The target is the beta sliding clamp from Sphingomonadaceae, the ring-shaped protein that tethers DNA polymerase to DNA.

Target sequence: MKVNVKALRGALKAINLVVEKRNTVPILSHVLLQSGPAQLRLTGTDLELQLSKLIELEEPGKNEALDIAVDAATLASIAGKLPADGIAEILLKDGKISISCGRARFKLPTLPSTDMAMLVERDWSVQYEQDAGRLATMLHRVAFAMSTEDVRYYLKGVYLHVPEGSECLFAAATNGHRLARYHEELPEGAEELAGIILPAKAVKALSSLLDDEGGPVDIAMSGHTFRFDVGQTTLVGKAIEGSFPDYSRVIPSASQTAAWFDPGALVEAIERVLTISTEKTRGLALDFQTDRVVLDVTSLEHGTASEEVPIELTGAPVRIGFNGRYLLDLLGQLRGMSGDGGRVVAKLNSDVDPTLWQTSDEAQAAYVLMPMRV

Starting design, a 70-residue minibinder: SEEELKEKFKEALREIAKEYIEKGKIKSLLHLEIFLNAEVESIEEEEGIPDEEWKKKMIEELKEELKKYL

In silico complex, binder last:
Amino acid sequence: MKVNVKALRGALKAINLVVEKRNTVPILSHVLLQSGPAQLRLTGTDLELQLSKLIELEEPGKNEALDIAVDAATLASIAGKLPADGIAEILLKDGKISISCGRARFKLPTLPSTDMAMLVERDWSVQYEQDAGRLATMLHRVAFAMSTEDVRYYLKGVYLHVPEGSECLFAAATNGHRLARYHEELPEGAEELAGIILPAKAVKALSSLLDDEGGPVDIAMSGHTFRFDVGQTTLVGKAIEGSFPDYSRVIPSASQTAAWFDPGALVEAIERVLTISTEKTRGLALDFQTDRVVLDVTSLEHGTASEEVPIELTGAPVRIGFNGRYLLDLLGQLRGMSGDGGRVVAKLNSDVDPTLWQTSDEAQAAYVLMPMRV
Amino acid sequence: SEEELKEKFKEALREIAKEYIEKGKIKSLLHLEIFLNAEVESIEEEEGIPDEEWKKKMIEELKEELKKYL
Repeated sequence: MKVNVKALRGALKAINLVVEKRNTVPILSHVLLQSGPAQLRLTGTDLELQLSKLIELEEPGKNEALDIAVDAATLASIAGKLPADGIAEILLKDGKISISCGRARFKLPTLPSTDMAMLVERDWSVQYEQDAGRLATMLHRVAFAMSTEDVRYYLKGVYLHVPEGSECLFAAATNGHRLARYHEELPEGAEELAGIILPAKAVKALSSLLDDEGGPVDIAMSGHTFRFDVGQTTLVGKAIEGSFPDYSRVIPSASQTAAWFDPGALVEAIERVLTISTEKTRGLALDFQTDRVVLDVTSLEHGTASEEVPIELTGAPVRIGFNGRYLLDLLGQLRGMSGDGGRVVAKLNSDVDPTLWQTSDEAQAAYVLMPMRV
Repeated sequence: SEEELKEKFKEALREIAKEYIEKGKIKSLLHLEIFLNAEVESIEEEEGIPDEEWKKKMIEELKEELKKYL
């Protein structure tokens, strides 16, 4: 059979989102190649996620049946070194895969397709369609807040859910220090979505797939299993089992003070004053005044730093301490959403109450950061 | 001693957290966790608590203990 090298390279890039580099079971380092009359299907798995991609054959109807596995990293390296505008011929011969393109020739050992444990198709209880750009944005705006801790495994993902009575689909992530939440208009058919925790690896894989594809994404879920169809790629996986915390009451419903500011200016000022911080001295004081916020960092070892940033304040002035790194993380998101010259808002109460950071009062994203004493 | 400092810190944190729960300032288990983590970070800035495993264990113990007041 013949395939376009560019298409093969793209498919193997997608497979490598799921296939691990180091495996104790040889088949898990392999990609399954299955041919039909007009298409080649590539499948990879780590037993928790499975990714399949279809590519078109260059000469449909001249097919030699393939149903065999080859080392994924080896095949990807070969495809990466072949001419991108080339046509690769792939043949099964004497239990080996023979690959040719121009004058290049390769022979690869194989494993039986039956060695690969496949995730079983489910009777899906919820099915809906969502715009790829909107889904990608939901994941991107909260993924930074996921936990990396093994003990609280249920925080190592993005919680996708529809709160009771809501007309919105929500994504949320937390590591127990900060909270990110993002909402979109509820897709038709998603009304009965039970909450599901997408593992970090699935979120990363989806984000990569969505960057490469536009248009609708078909989404299906049943119990702790999910499926995403993104163009010619299907991602199936197991959600994280466990209960995501009820985060709704962490988000302030009202504020006594609102500060409007240029997030870029604040990020740069924070980066400057934090130059004297150590790994153990991350505290940053923000003194919100009528027309400016005064930034202060004090390090016993390295001295003090101070800077002022223009703001517009409504309500009472307040002085609040923060972890400077966590503040930079959420401000990076706000800067990305607001664009050049945009203004964003910090909603504040006291130096002991949670703070809420958004692009506007009606924003899709909400970032919560607890004050610290400084 | 280090053990005395740890116990004093844990007791102080318990009392502050319990007060905030009673006043309605801490409204959920996640809110409690975020509060406890912020307080631990504040003390690390001021006094330096060296035992990361003890801090994590202490936070989980206080969450479980104070859960009933939420």

The site on the clamp combines a largely nonpolar surface, formed by T174, G176, P245, Y247, V250 and M370, with a stretch leading past M372 and V374 to the loop around T281. The clamp's R152 and R373 add positive charge. The binder meets this site mainly through its second helix. None of these binders has been made or assayed, so all structures and outcomes are predictions.

## Trial 1: K25I, E33D, F35Y

With K25I, E33D and F35Y together, the binder ranks far worse than the starting design. Originally, its K25 forms a salt bridge with clamp D353, its E33 forms another with clamp R152, and its F35 rests against clamp M370. The variant cannot be placed reliably on the target. Isoleucine removes a charge, aspartate shortens an acidic side chain and tyrosine brings a hydroxyl to a nonpolar contact, and any of these could contribute. The starting design remains the current lead.

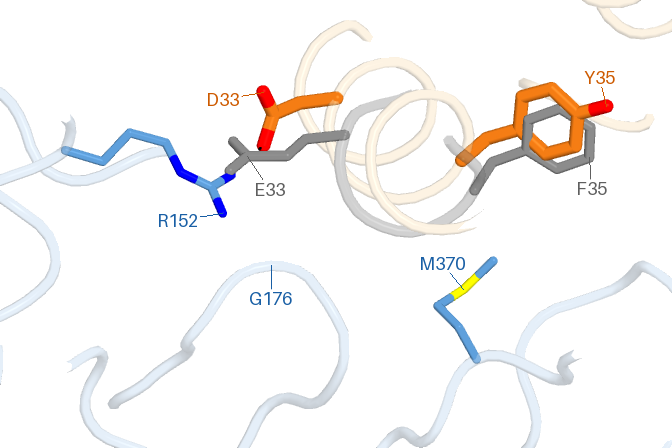
E33D and F35Y near clamp R152, G176 and M370, with old side chains in gray, new ones in orange and target residues in blue. Dashes in these pictures mark polar contacts in a single prediction; the text counts only contacts that most of the models share.

## Trial 2: A38R

The single swap A38R is predicted to bind far more weakly. In the current lead, this helix 2 alanine sits against clamp M370. No dependable binding position emerges for the variant, probably because a long, charged arginine fits poorly where a methyl group meets a nonpolar surface.

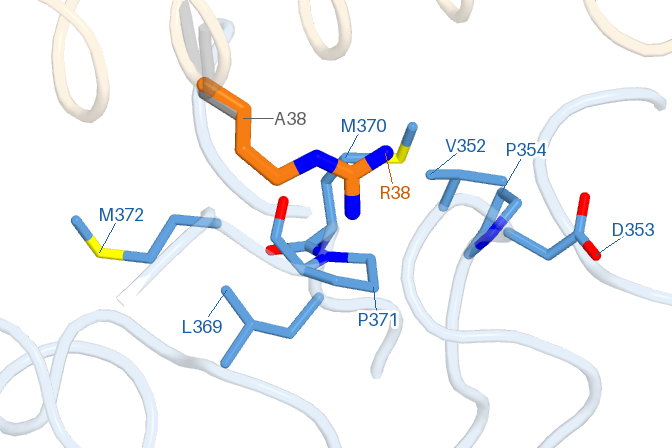
A38R overlaid on the earlier pose, near clamp P354, M370 and M372.

## Trial 3: E33M, N37T, I43W

Combining E33M, N37T and I43W in helix 2 is expected to give a far weaker binder. Before the swaps, binder E33 pairs with clamp R152, binder N37 hydrogen-bonds to the backbone of clamp G176 and touches H177, and binder I43 has no persistent target contact. The variant's placement is uncertain. Methionine cannot keep the salt bridge, and threonine may be too short for the backbone bond, but their effects cannot be separated from the tryptophan's.

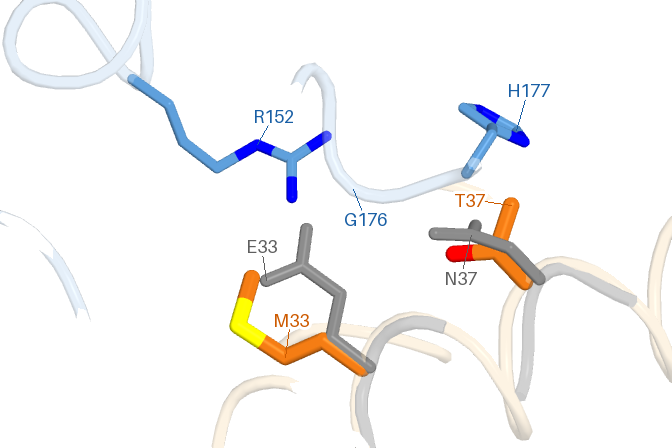
E33M and N37T overlaid on the earlier pose, with clamp R152, G176 and H177.

## Trial 4: F35W, E39W, E41T

The set F35W, E39W and E41T ranks far worse. It alters helix 2 where F35 meets clamp M370, E39 forms a salt bridge with clamp R373, and E41 hydrogen-bonds to clamp N323. The new contacts cannot be modelled with confidence. Crowding by two bulky tryptophans and the loss of polar pairings are both plausible causes.

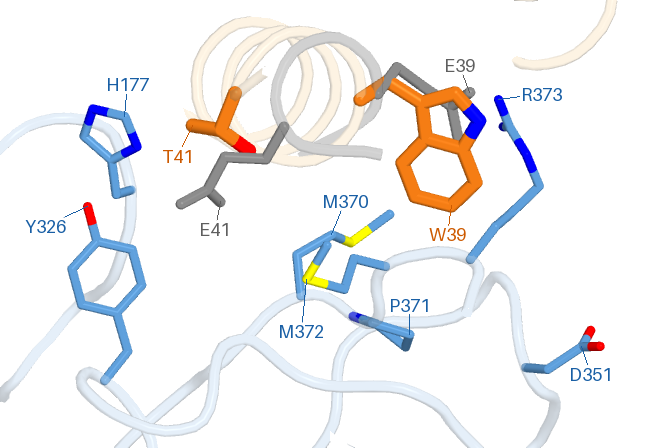
E41T and E39W overlaid on the earlier pose, near clamp H177, Y326, M372 and R373.

## Trial 5: S28E

S28E ranks worse than the current lead. The serine lies in the binder loop before helix 2 and leans on clamp R249. Glutamate might seem a natural partner for that arginine, yet the variant has no well-defined bound position. Its extra length may be hard to accommodate, though the contacts do not settle the cause.

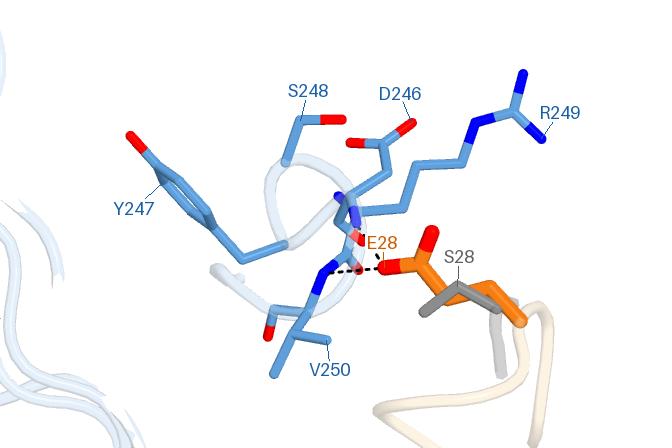
S28E beside clamp D246, R249 and V250.

## Trial 6: E22K, E45F, E46I

A binder carrying E22K, E45F and E46I is predicted to bind more tightly. Late in helix 2, the old E45 touches clamp T281 and hydrogen-bonds to the backbone of R282 and G283. The new F45 instead lies against clamp G283, M372 and V374. Binder positions 22, in helix 1, and 46, in helix 2, make no lasting target contact before or after.

Covering nonpolar side chains with an aromatic ring may be worth more than the lost hydrogen bonds. However, the swaps also make the binder less negative, and none is tried alone. All three carry forward in the current lead.

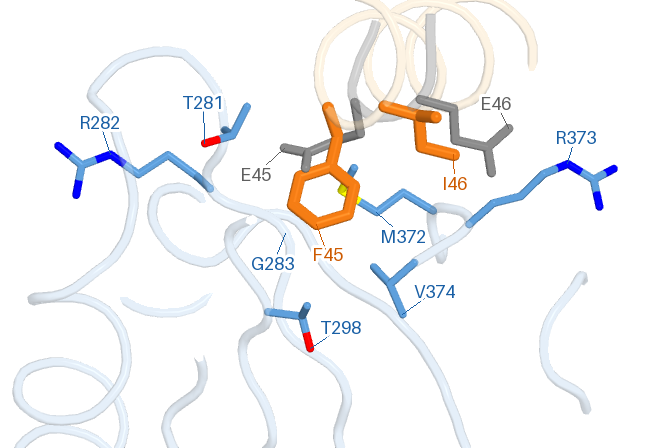
E45F and E46I with clamp T281, G283, M372, R373 and V374.

## Trial 7: S28K

A far weaker binder is expected from S28K. In the current lead, the loop serine only grazes clamp D246, R249 and V250, and with lysine the binder's placement becomes unreliable. Repulsion from R249 could play a part, but glutamate also ranks worse here, so small size or the loop's shape is a likelier common explanation than charge.

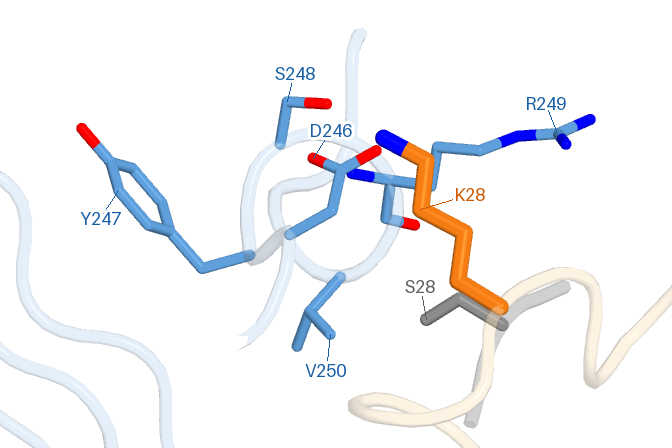
S28K overlaid on the earlier pose, beside clamp D246, R249 and V250.

## Trial 8: L30D

Swapping in L30D makes the design rank far worse. Early in helix 2, the leucine nestles among clamp T174, P245, Y247 and V250. The aspartate variant yields no trustworthy complex. It likely loses hydrophobic contact and would also have to shed water from a charged group to enter this pocket.

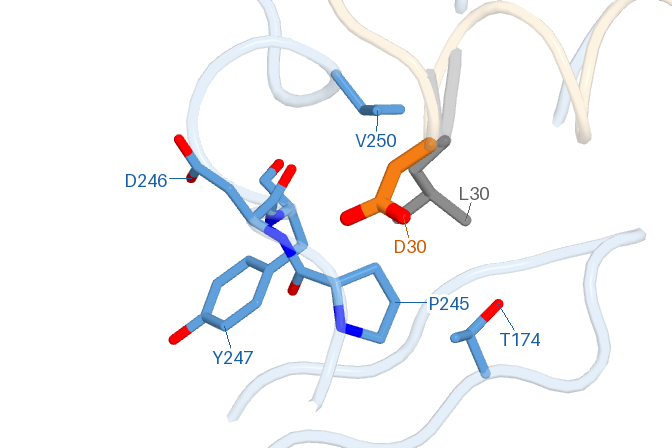
L30D overlaid on the earlier pose, among clamp T174, P245, Y247 and V250.

## Trial 9: E39Y

With E39Y, the design is predicted to bind far more weakly. The helix 2 glutamate forms a salt bridge with clamp R373, which neutral tyrosine cannot reproduce, and the variant's binding position is unclear. Together with the trial containing E39W, this suggests that the position needs its negative charge, tolerates large rings poorly, or both.

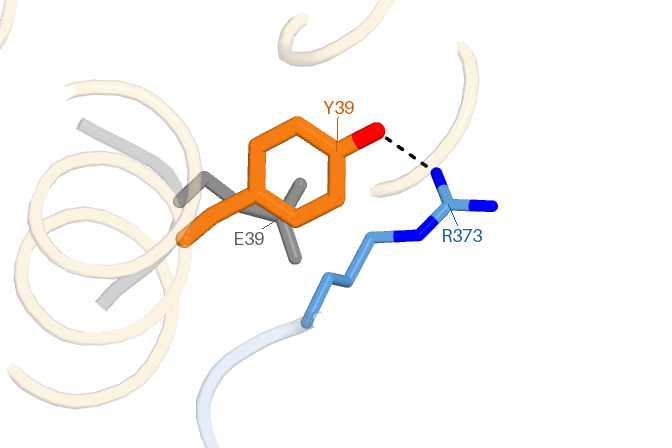
E39Y next to clamp R373.

## Trial 10: S28N, E41G, F45Q

Taken together, S28N, E41G and F45Q rank far worse. In the current lead, binder S28 brushes the clamp around R249, binder E41 hydrogen-bonds to clamp H177, N323 and Y326, and binder F45 covers clamp G283, M372 and V374. No reliable contacts can be read for the variant. Glycine removes the side-chain hydrogen bonds and may loosen helix 2, glutamine replaces a nonpolar ring with an amide, and asparagine enlarges the loop residue. Each swap's share is unknown.

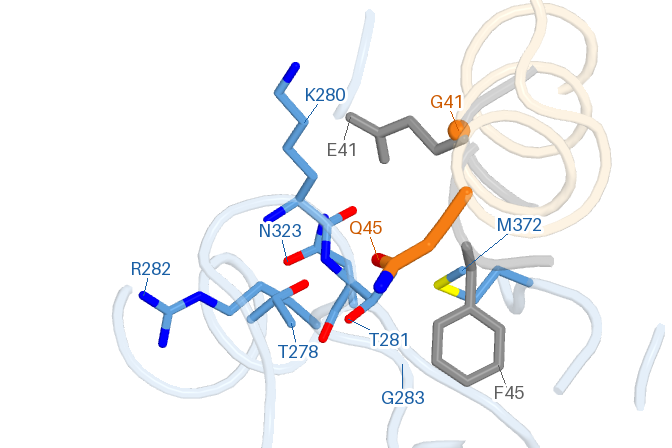
F45Q and E41G overlaid on the earlier pose, near clamp T281, G283, N323 and M372.

## Trial 11: I34M

The I34M variant is expected to be a far stronger binder. Isoleucine at this helix 2 position contacts clamp G176, H177 and M370. Methionine keeps G176 and M370, leaves H177, and reaches R178 and V250. Its longer, unbranched side chain probably follows the shape of the pocket better. The gain comes even though binder A38 loses its contact with clamp M370. I34M joins the current lead.

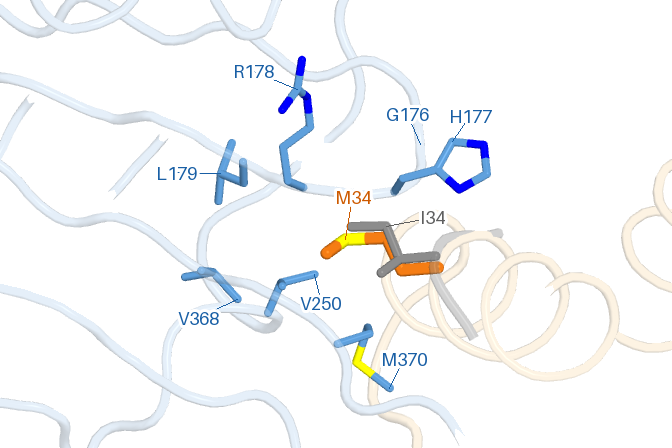
I34M among clamp G176, H177, R178, V250 and M370.

## Trial 12: I43F

Adding I43F gives a design that ranks better. Neither side chain at this helix 2 position touches the clamp consistently, so the contacts do not explain the gain. An effect on the binder's own packing is possible. The swap is kept in the current lead.

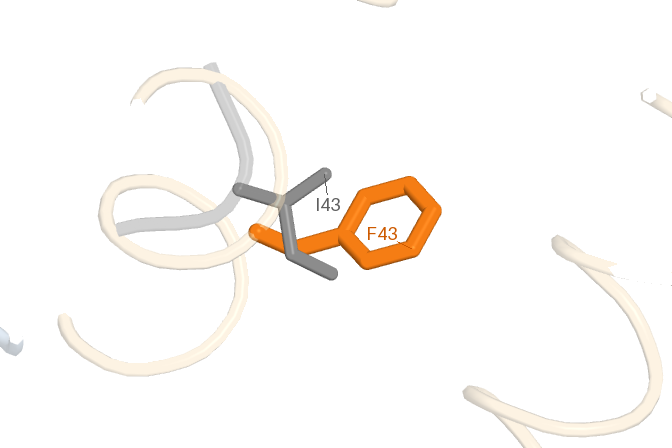
I43F, with no clamp residue close enough to be drawn.

## Trial 13: M34Y, S42D, F45S

The combination M34Y, S42D and F45S is predicted to bind far more weakly. Beforehand, binder M34 fills the pocket by clamp V250 and M370, binder S42 hydrogen-bonds to the backbone of clamp R373, and binder F45 meets clamp T281, G283, M372 and V374. The variant cannot be positioned with any certainty. Tyrosine may be too bulky and rigid for the pocket, aspartate may disturb the backbone bond, and serine would leave much of the nonpolar patch bare. None of the three is carried forward.

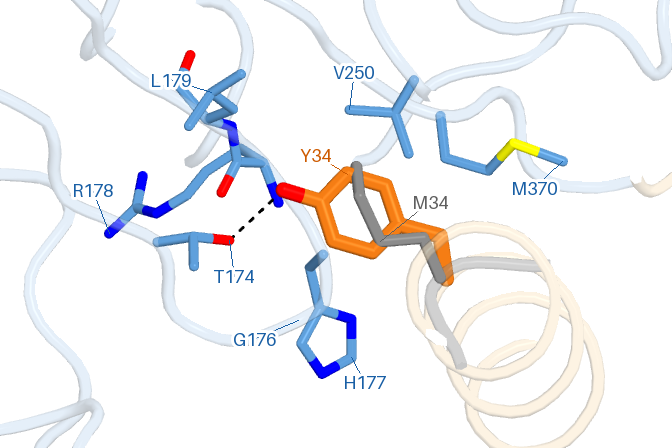
M34Y among clamp G176, R178, V250 and M370.

## Trial 14: E33Q

E33Q ranks about the same as the current lead. The helix 2 glutamate lies along clamp R152 and forms a salt bridge with it, whereas glutamine only skims R152 and G176. The bridge therefore seems to add little in this design, which cautions against blaming its loss for the earlier results involving E33D and E33M. The current lead keeps E33.

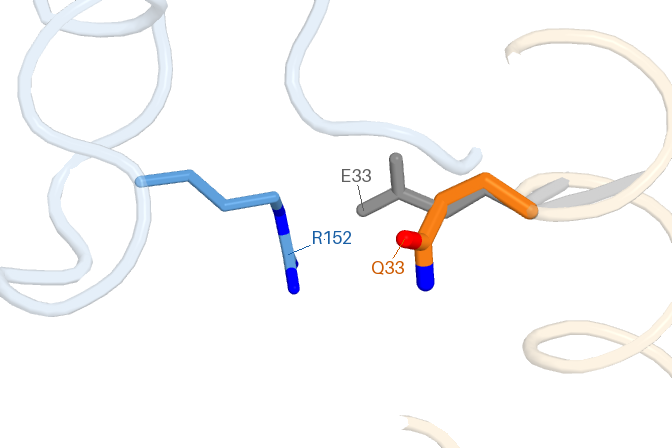
E33Q next to clamp R152.

## Final design

The best design comes from trial 12. It carries E22K, I34M, I43F, E45F and E46I, ranks far better than the start, and has a confidently predicted interface, in which binder I46 now touches clamp R373.

Final sequence: SEEELKEKFKEALREIAKEYIKKGKIKSLLHLEMFLNAEVESFEFIEGIPDEEWKKKMIEELKEELKKYL

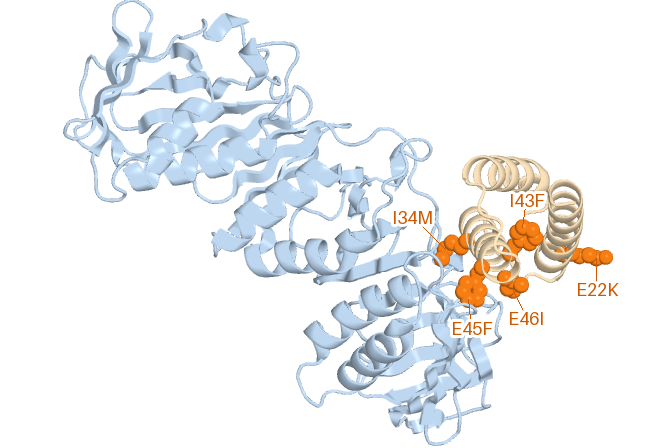
The whole final complex, with the clamp in pale blue, the binder in pale orange and side chains that differ from the start as orange spheres.

## What the target wants

The predictions favor a helix with nonpolar anchors: leucine at binder position 30 against clamp P245, Y247 and V250, and flexible methionine at 34 among clamp G176, R178, V250 and M370. Phenylalanine at 45, over clamp M372 and V374, also appears favorable, though only grouped swaps support it. Phenylalanine at 43 helps without a lasting target contact.

Between the anchors, they favor glutamate at 39 facing clamp R373. Binder N37, E41 and S42 supply hydrogen bonds that seem worth keeping, although none is changed alone, while position 33 accepts either glutamate or glutamine. The predictions argue against aspartate at 30, arginine in place of the small A38, a large aromatic at 39, and long, charged side chains of either sign at 28.